How does a binder hold on to a surface made of greasy side chains and exposed strand backbone? The side chains need nonpolar partners of a fitting shape, while the backbone needs hydrogen bonds at the right distance and angle. This is the problem posed by a site on a DUF3024 domain-containing protein from Bacteroidota, and the binder here is a nanobody of 125 residues. Every structure and every verdict on binding below comes from computation, not from experiment.

The target sequence, which may be one domain of the protein: MLNLAKEFKHIISSLKILKYVNERTLFTCKVIITFYNKSTLSVKEYRFANKERKYSFHWMDKNHKMIIRWDNAEHWKNISTFPHHKHIGKNVFPTTEITLEQVLIEIEKHINRPKN

The starting nanobody: QVQLQESGGGLVQAGGSLRLSCAASGGTSGINEMGWFRQAPGKEREFVAASNVVLGLTYYADSVRGRFTISRDNAKNTVYLEMNSLKPEDTAVYYCAASNRTEIRIGKPEDYRFWGQGTQVTVSS

Residues are numbered sequentially along each chain, not by an antibody scheme. In the starting model, the nanobody's CDR3 runs alongside a target strand, with Thr102, Ile104 and Ile106 making backbone hydrogen bonds to the target's Ile17, Leu15 and Ser13, respectively. CDR2 covers a hydrophobic patch that includes the target's Leu15, Ile17, Tyr20, Val31 and Ile33. Each round mutates the running best and is judged against it.

Round 1 tries V53E in CDR2, where the binder's valine only grazes the target's Met1 and Tyr20. The score is essentially unchanged, and the starting design stays the running best. Glutamate brushes the same two residues. The position probably lies far enough toward solvent to carry a charge without gain or penalty.

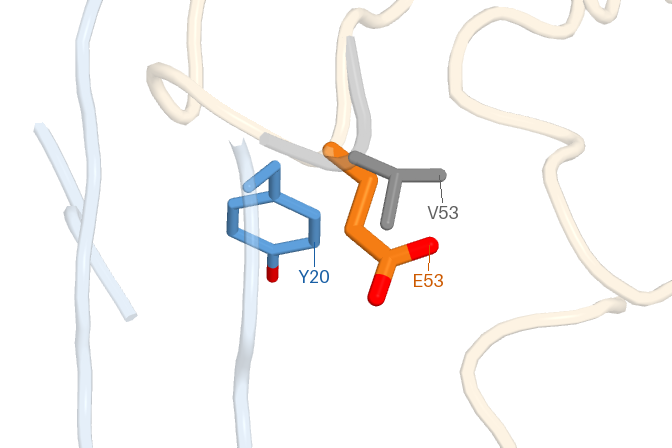
V53E beside the target's Tyr20, with the old side chain in gray, the new one in orange and target residues in blue. Here and below, any dashes link polar atoms that lie close in one sampled model; some don't hold up in repeat predictions, and the text doesn't count them.

Round 2 makes N32Y in CDR1, replacing an asparagine that rests against the target's Ile17. This variant is superior by the score and becomes the running best. Tyrosine keeps the contact with Ile17 and also reaches the target's Tyr20. An aromatic ring offers a broader nonpolar face than a short amide, which likely lets it cover more of this patch.

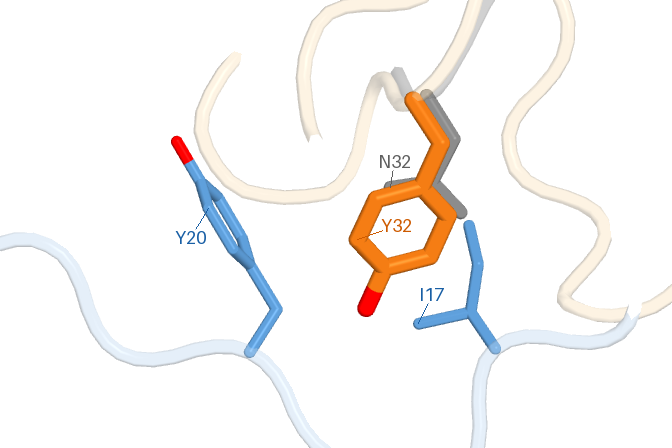
N32Y with the target's Ile17 and Tyr20.

Round 3 combines N52D+R105Y. The binder's Asn52, in CDR2, lies against the target's Leu15, while Arg105, in CDR3, lightly touches Ser13 and Ser14. Together the mutations are expected to hurt, and neither is kept. Asp52 still meets Leu15, and Tyr105 settles on Ser14. Elsewhere, the binder's Leu57 gains the target's Phe8, while Ile106 loses Ile12. A carboxylate beside a leucine may be costly to strip of water, but the paired change leaves the responsibility unresolved.

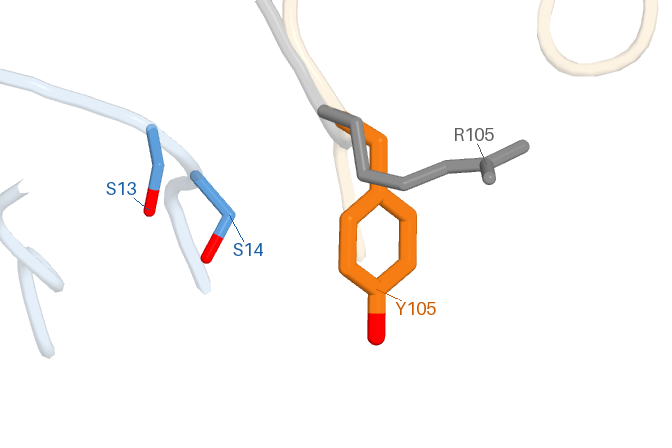
R105Y, one of the two mutations, with the target's Ser13 and Ser14.

Round 4 tests V54Y at a CDR2 valine that contacts the target's Ile17, Tyr20 and Cys29. By the score, the result is inferior to the running best. The tyrosine retains Ile17 and Tyr20 and trades Cys29 for Leu15 and Val31, but the binder's Asn52 loses Leu15 and its Leu55 loses Leu100. The large ring seems to win its contacts by displacing its neighbors, a reminder to inspect the whole loop after any mutation.

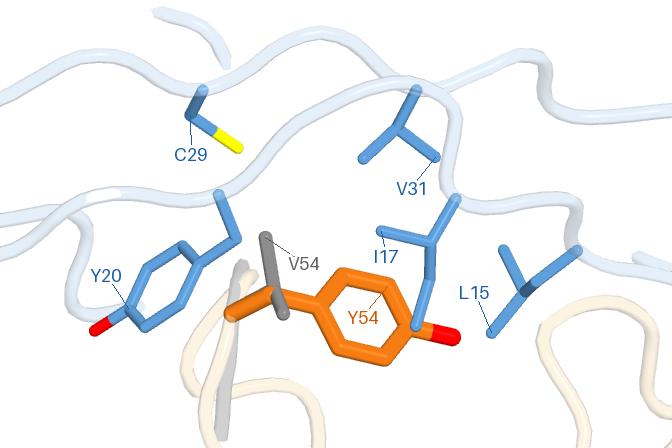
V54Y among the target's Leu15, Ile17, Tyr20, Cys29 and Val31.

Round 5 changes two adjacent valines with V53I+V54P. In the running best, Val53 leans on the target's Tyr20, and Val54 on Ile17, Tyr20 and Cys29. The pair is expected to help, so both mutations join N32Y in the running best. Ile53 stays on Tyr20, and Pro54 holds Ile17 and Tyr20 but gives up Cys29. New contacts do not account for the gain. Proline may steady the loop, or isoleucine may fit Tyr20 more closely, but neither mutation is tested alone.

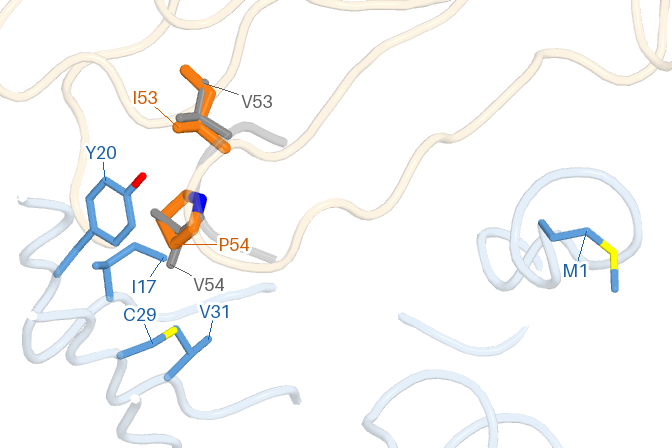
V53I+V54P near the target's Met1, Ile17, Tyr20, Cys29 and Val31.

Round 6 introduces L55F. The binder's Leu55, in CDR2, nestles among the target's Leu15, Val31, Ile33 and Leu100. The variant proves far inferior by the score and is dropped. The prediction no longer places the nanobody with confidence, so there are no reliable new contacts to read. Phenylalanine is hydrophobic too, which suggests a problem of shape: a rigid, flat ring may not fit where a branched leucine does.

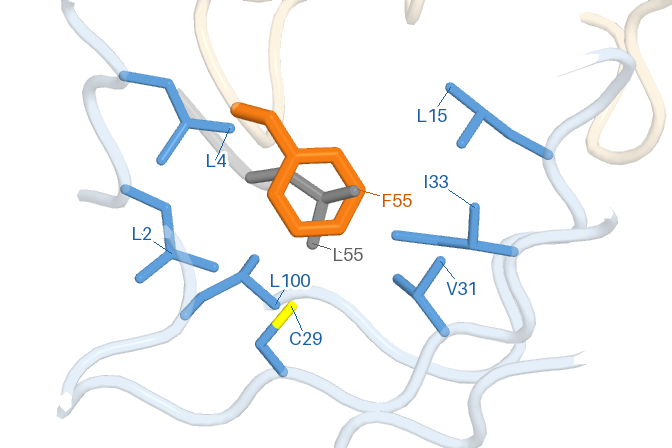
L55F with surrounding target residues, including Leu15, Val31, Ile33 and Leu100.

Round 7 puts L55Y at the same position, again removing the leucine from its cluster of four aliphatic target residues. This is expected to hurt severely, and Leu55 remains. Once more, no trustworthy arrangement of the complex emerges. Tyrosine adds a hydroxyl that would need a partner, but since phenylalanine also fares badly, the bulk of the ring is the simpler explanation.

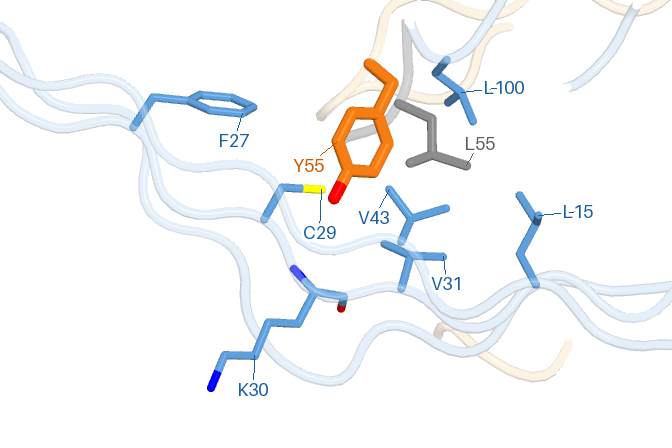
L55Y laid onto the earlier design's pose, near target residues including Leu15, Phe27, Val31, Val43 and Leu100.

Round 8 turns to CDR3 with T102E, at a threonine whose backbone hydrogen bonds to that of the target's Ile17. The score marks the variant as inferior, and it is set aside. Glutamate makes the same bond, so the contacts do not explain the loss. One possibility is that threonine, branched at its beta carbon, better supports the extended conformation needed for strand pairing.

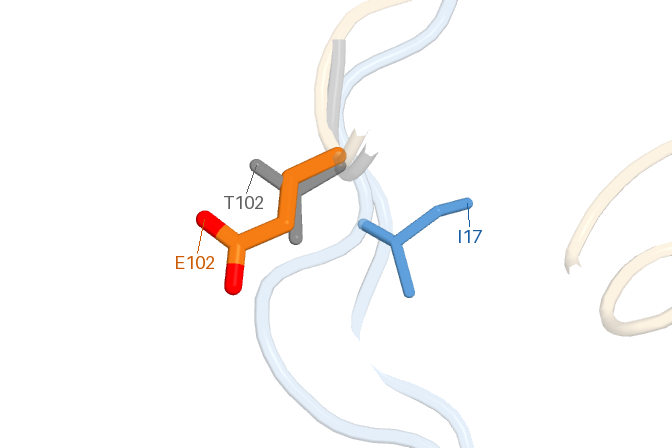
T102E next to the target's Ile17.

Round 9 examines N52S, shortening the binder residue that sits against the target's Leu15. The mutation is expected to hurt and is not carried forward. Serine hardly reaches Leu15, and the binder's Ile106 also loses its contact with the target's Lys9. The smaller side chain probably leaves part of the hydrophobic surface poorly covered.

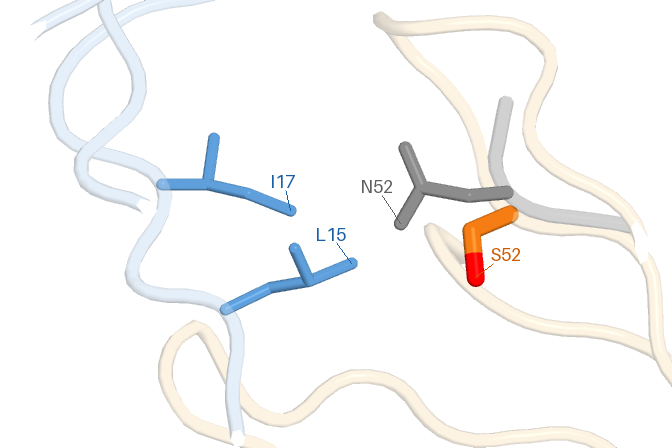
N52S with the target's Leu15 and Ile17.

Round 10 pairs L57I+E103D. In the running best, Leu57 of CDR2 skims the target's Phe8, Ile12 and Leu104, and Glu103 of CDR3 lies along Lys16. The double mutant comes out inferior by the score, so both original residues stay. Ile57 makes only slight contact, now with Leu4, Leu100 and Leu104, while Asp103 just brushes Leu15 and Lys16. Aspartate keeps the charge but is one methylene shorter, and that lost reach may matter, although the change at 57 could equally be responsible.

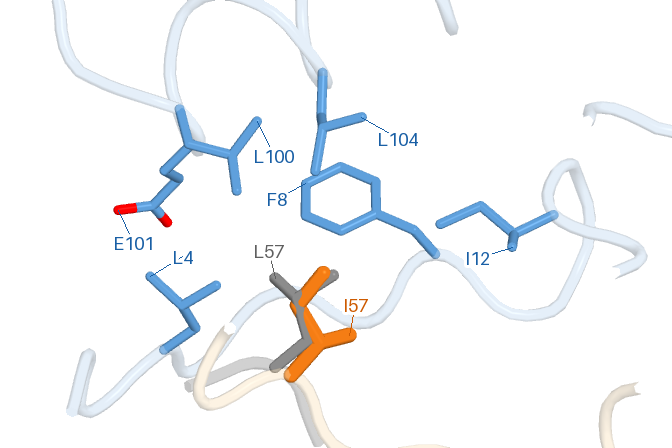
L57I, one of the two mutations, near target residues including Leu4, Phe8, Ile12, Leu100 and Leu104.

Round 11 applies I104N to the CDR3 isoleucine that shares a backbone hydrogen bond with the target's Leu15. The change is expected to hurt, leaving the running best as it is. Asparagine preserves that bond, so the cause is not evident from the contacts. Isoleucine favors strand geometry and can shield nearby hydrogen bonds from water, and asparagine likely does both less well.

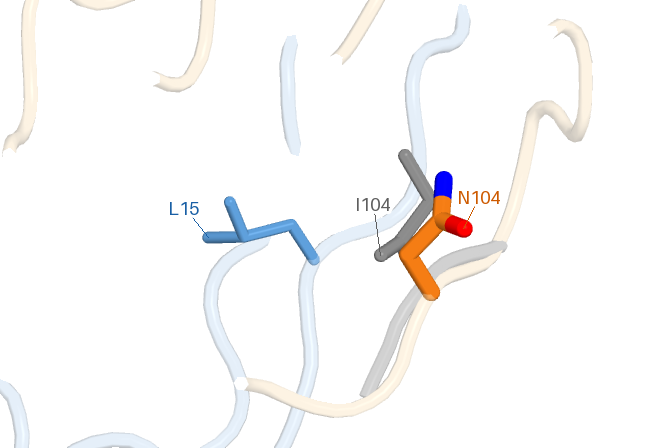
I104N beside the target's Leu15.

Round 12 tries I104R on that same isoleucine, paired through its backbone with the target's Leu15. The variant is inferior by a wide margin in the score and is discarded. Its placement on the target is too uncertain to interpret. Like asparagine, arginine lacks a nonpolar beta branch, and it also brings a long, positive side chain toward a strand bearing the target's Lys16. Crowding or repulsion could plausibly add to the cost.

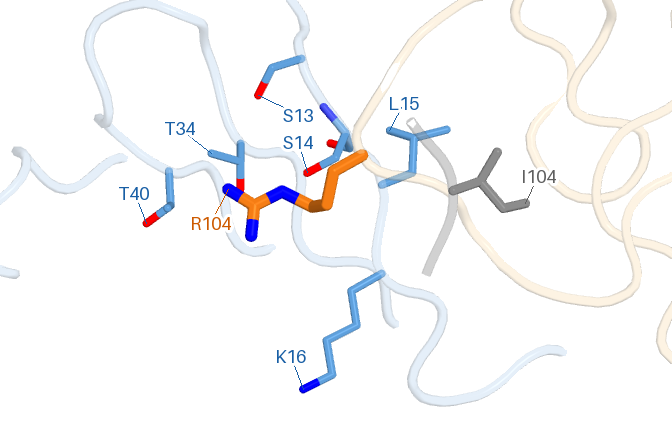
I104R laid onto the earlier design's pose, near the target's Ser13, Ser14, Leu15, Lys16, Thr34 and Thr40.

Round 13 makes N52R, replacing the asparagine that contacts the target's Leu15. It is expected to hurt greatly, and the running best stands. Arginine still touches Leu15, but the surrounding contacts shift. The binder's Pro54 gains Cys29 and Val31 and its Leu55 gains Leu2, while Tyr32 loses Tyr20 and Ile106 loses Leu15. A charged group is probably hard to house in this nonpolar area, and the added contacts evidently do not compensate.

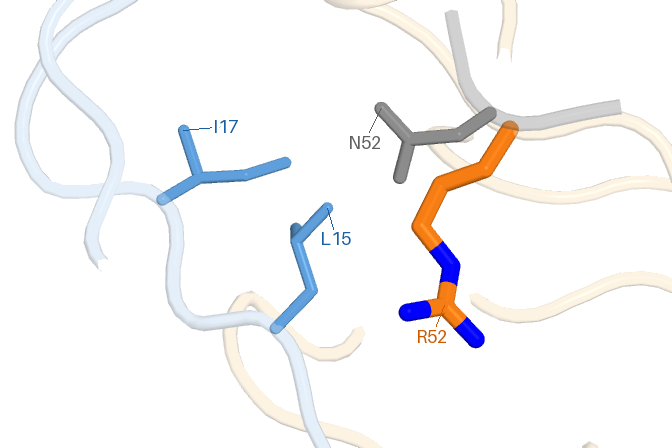
N52R with the target's Leu15 and Ile17.

Round 14 uses E103Q to remove the charge from the binder's glutamate lying along the target's Lys16. The score is about level, so Glu103 is retained. Glutamine rests on Lys16 just as glutamate does. This suggests that the contact owes more to side-chain length than to charge attraction, a reading compatible with the earlier variant containing aspartate.

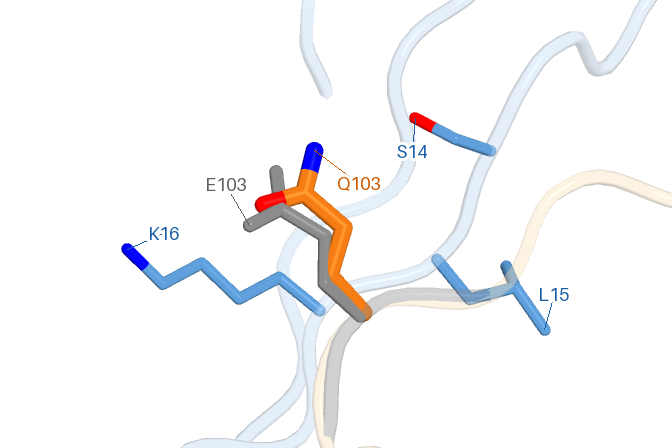
E103Q with the target's Ser14, Leu15 and Lys16.

Round 15 tests N52F, again at the asparagine facing the target's Leu15. The variant is superior by the score and takes over as the running best. Phenylalanine spans the target's Leu15, Ile17 and Val31, although the binder's Pro54 lets go of Ile17. The results at 52 fit one interpretation: this space rewards nonpolar bulk. Serine offers too little, arginine brings size with a charge, and aspartate, tested only in a pair, is both small and charged.

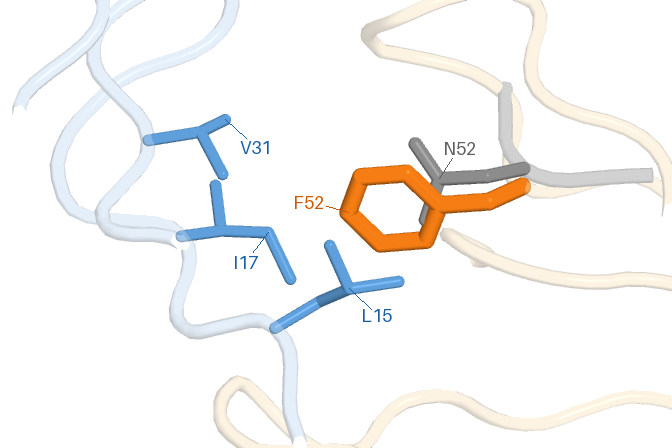
N52F with the target's Leu15, Ile17 and Val31.

The overall best design carries N32Y+N52F+V53I+V54P. It is far superior to the start by the score, and its interface is predicted with confidence.

Its sequence: QVQLQESGGGLVQAGGSLRLSCAASGGTSGIYEMGWFRQAPGKEREFVAASFIPLGLTYYADSVRGRFTISRDNAKNTVYLEMNSLKPEDTAVYYCAASNRTEIRIGKPEDYRFWGQGTQVTVSS

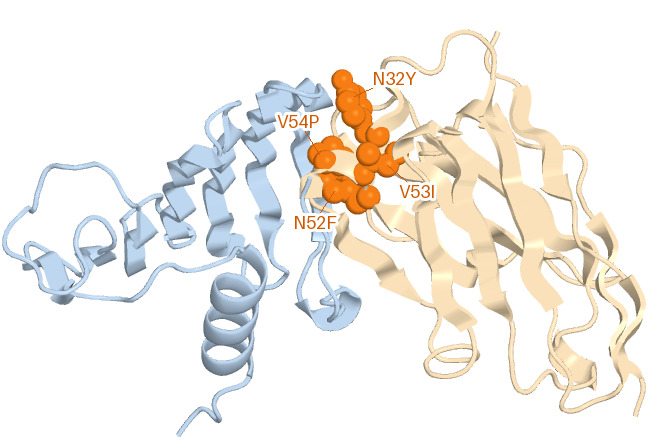
The whole final complex, with the target in pale blue, the binder in pale orange and the side chains that differ from the start as orange spheres.

For this target, the predictions favor a binder that covers the hydrophobic patch while keeping the strand pairing. Aromatic residues suit binder position 32, against the target's Ile17 and Tyr20, and position 52, where phenylalanine bridges Leu15, Ile17 and Val31. Isoleucine and proline are favored as a pair at 53 and 54, beside Tyr20. Position 55 calls for leucine, against the target's Val31, Ile33 and Leu100.

In CDR3, the models prefer beta-branched Thr102 and Ile104, whose backbones bond to the target's Ile17 and Leu15, with either glutamate or glutamine at 103 along Lys16. Other modelled contacts, never mutated here, include the binder's Phe47, Tyr59 and Ile106 on the target's Lys9, Tyr60 and Arg65 at Glu7, and a backbone bond from Gly56 to Leu4.

The predictions argue against rings at 55, tyrosine at 54, serine or arginine at 52, glutamate at 102, and asparagine or arginine at 104. Within CDR2, the same aromatic side chain is expected to help at 52 and to hurt badly at 55, so hydrophobic bulk is favored only where the target appears to leave room for it.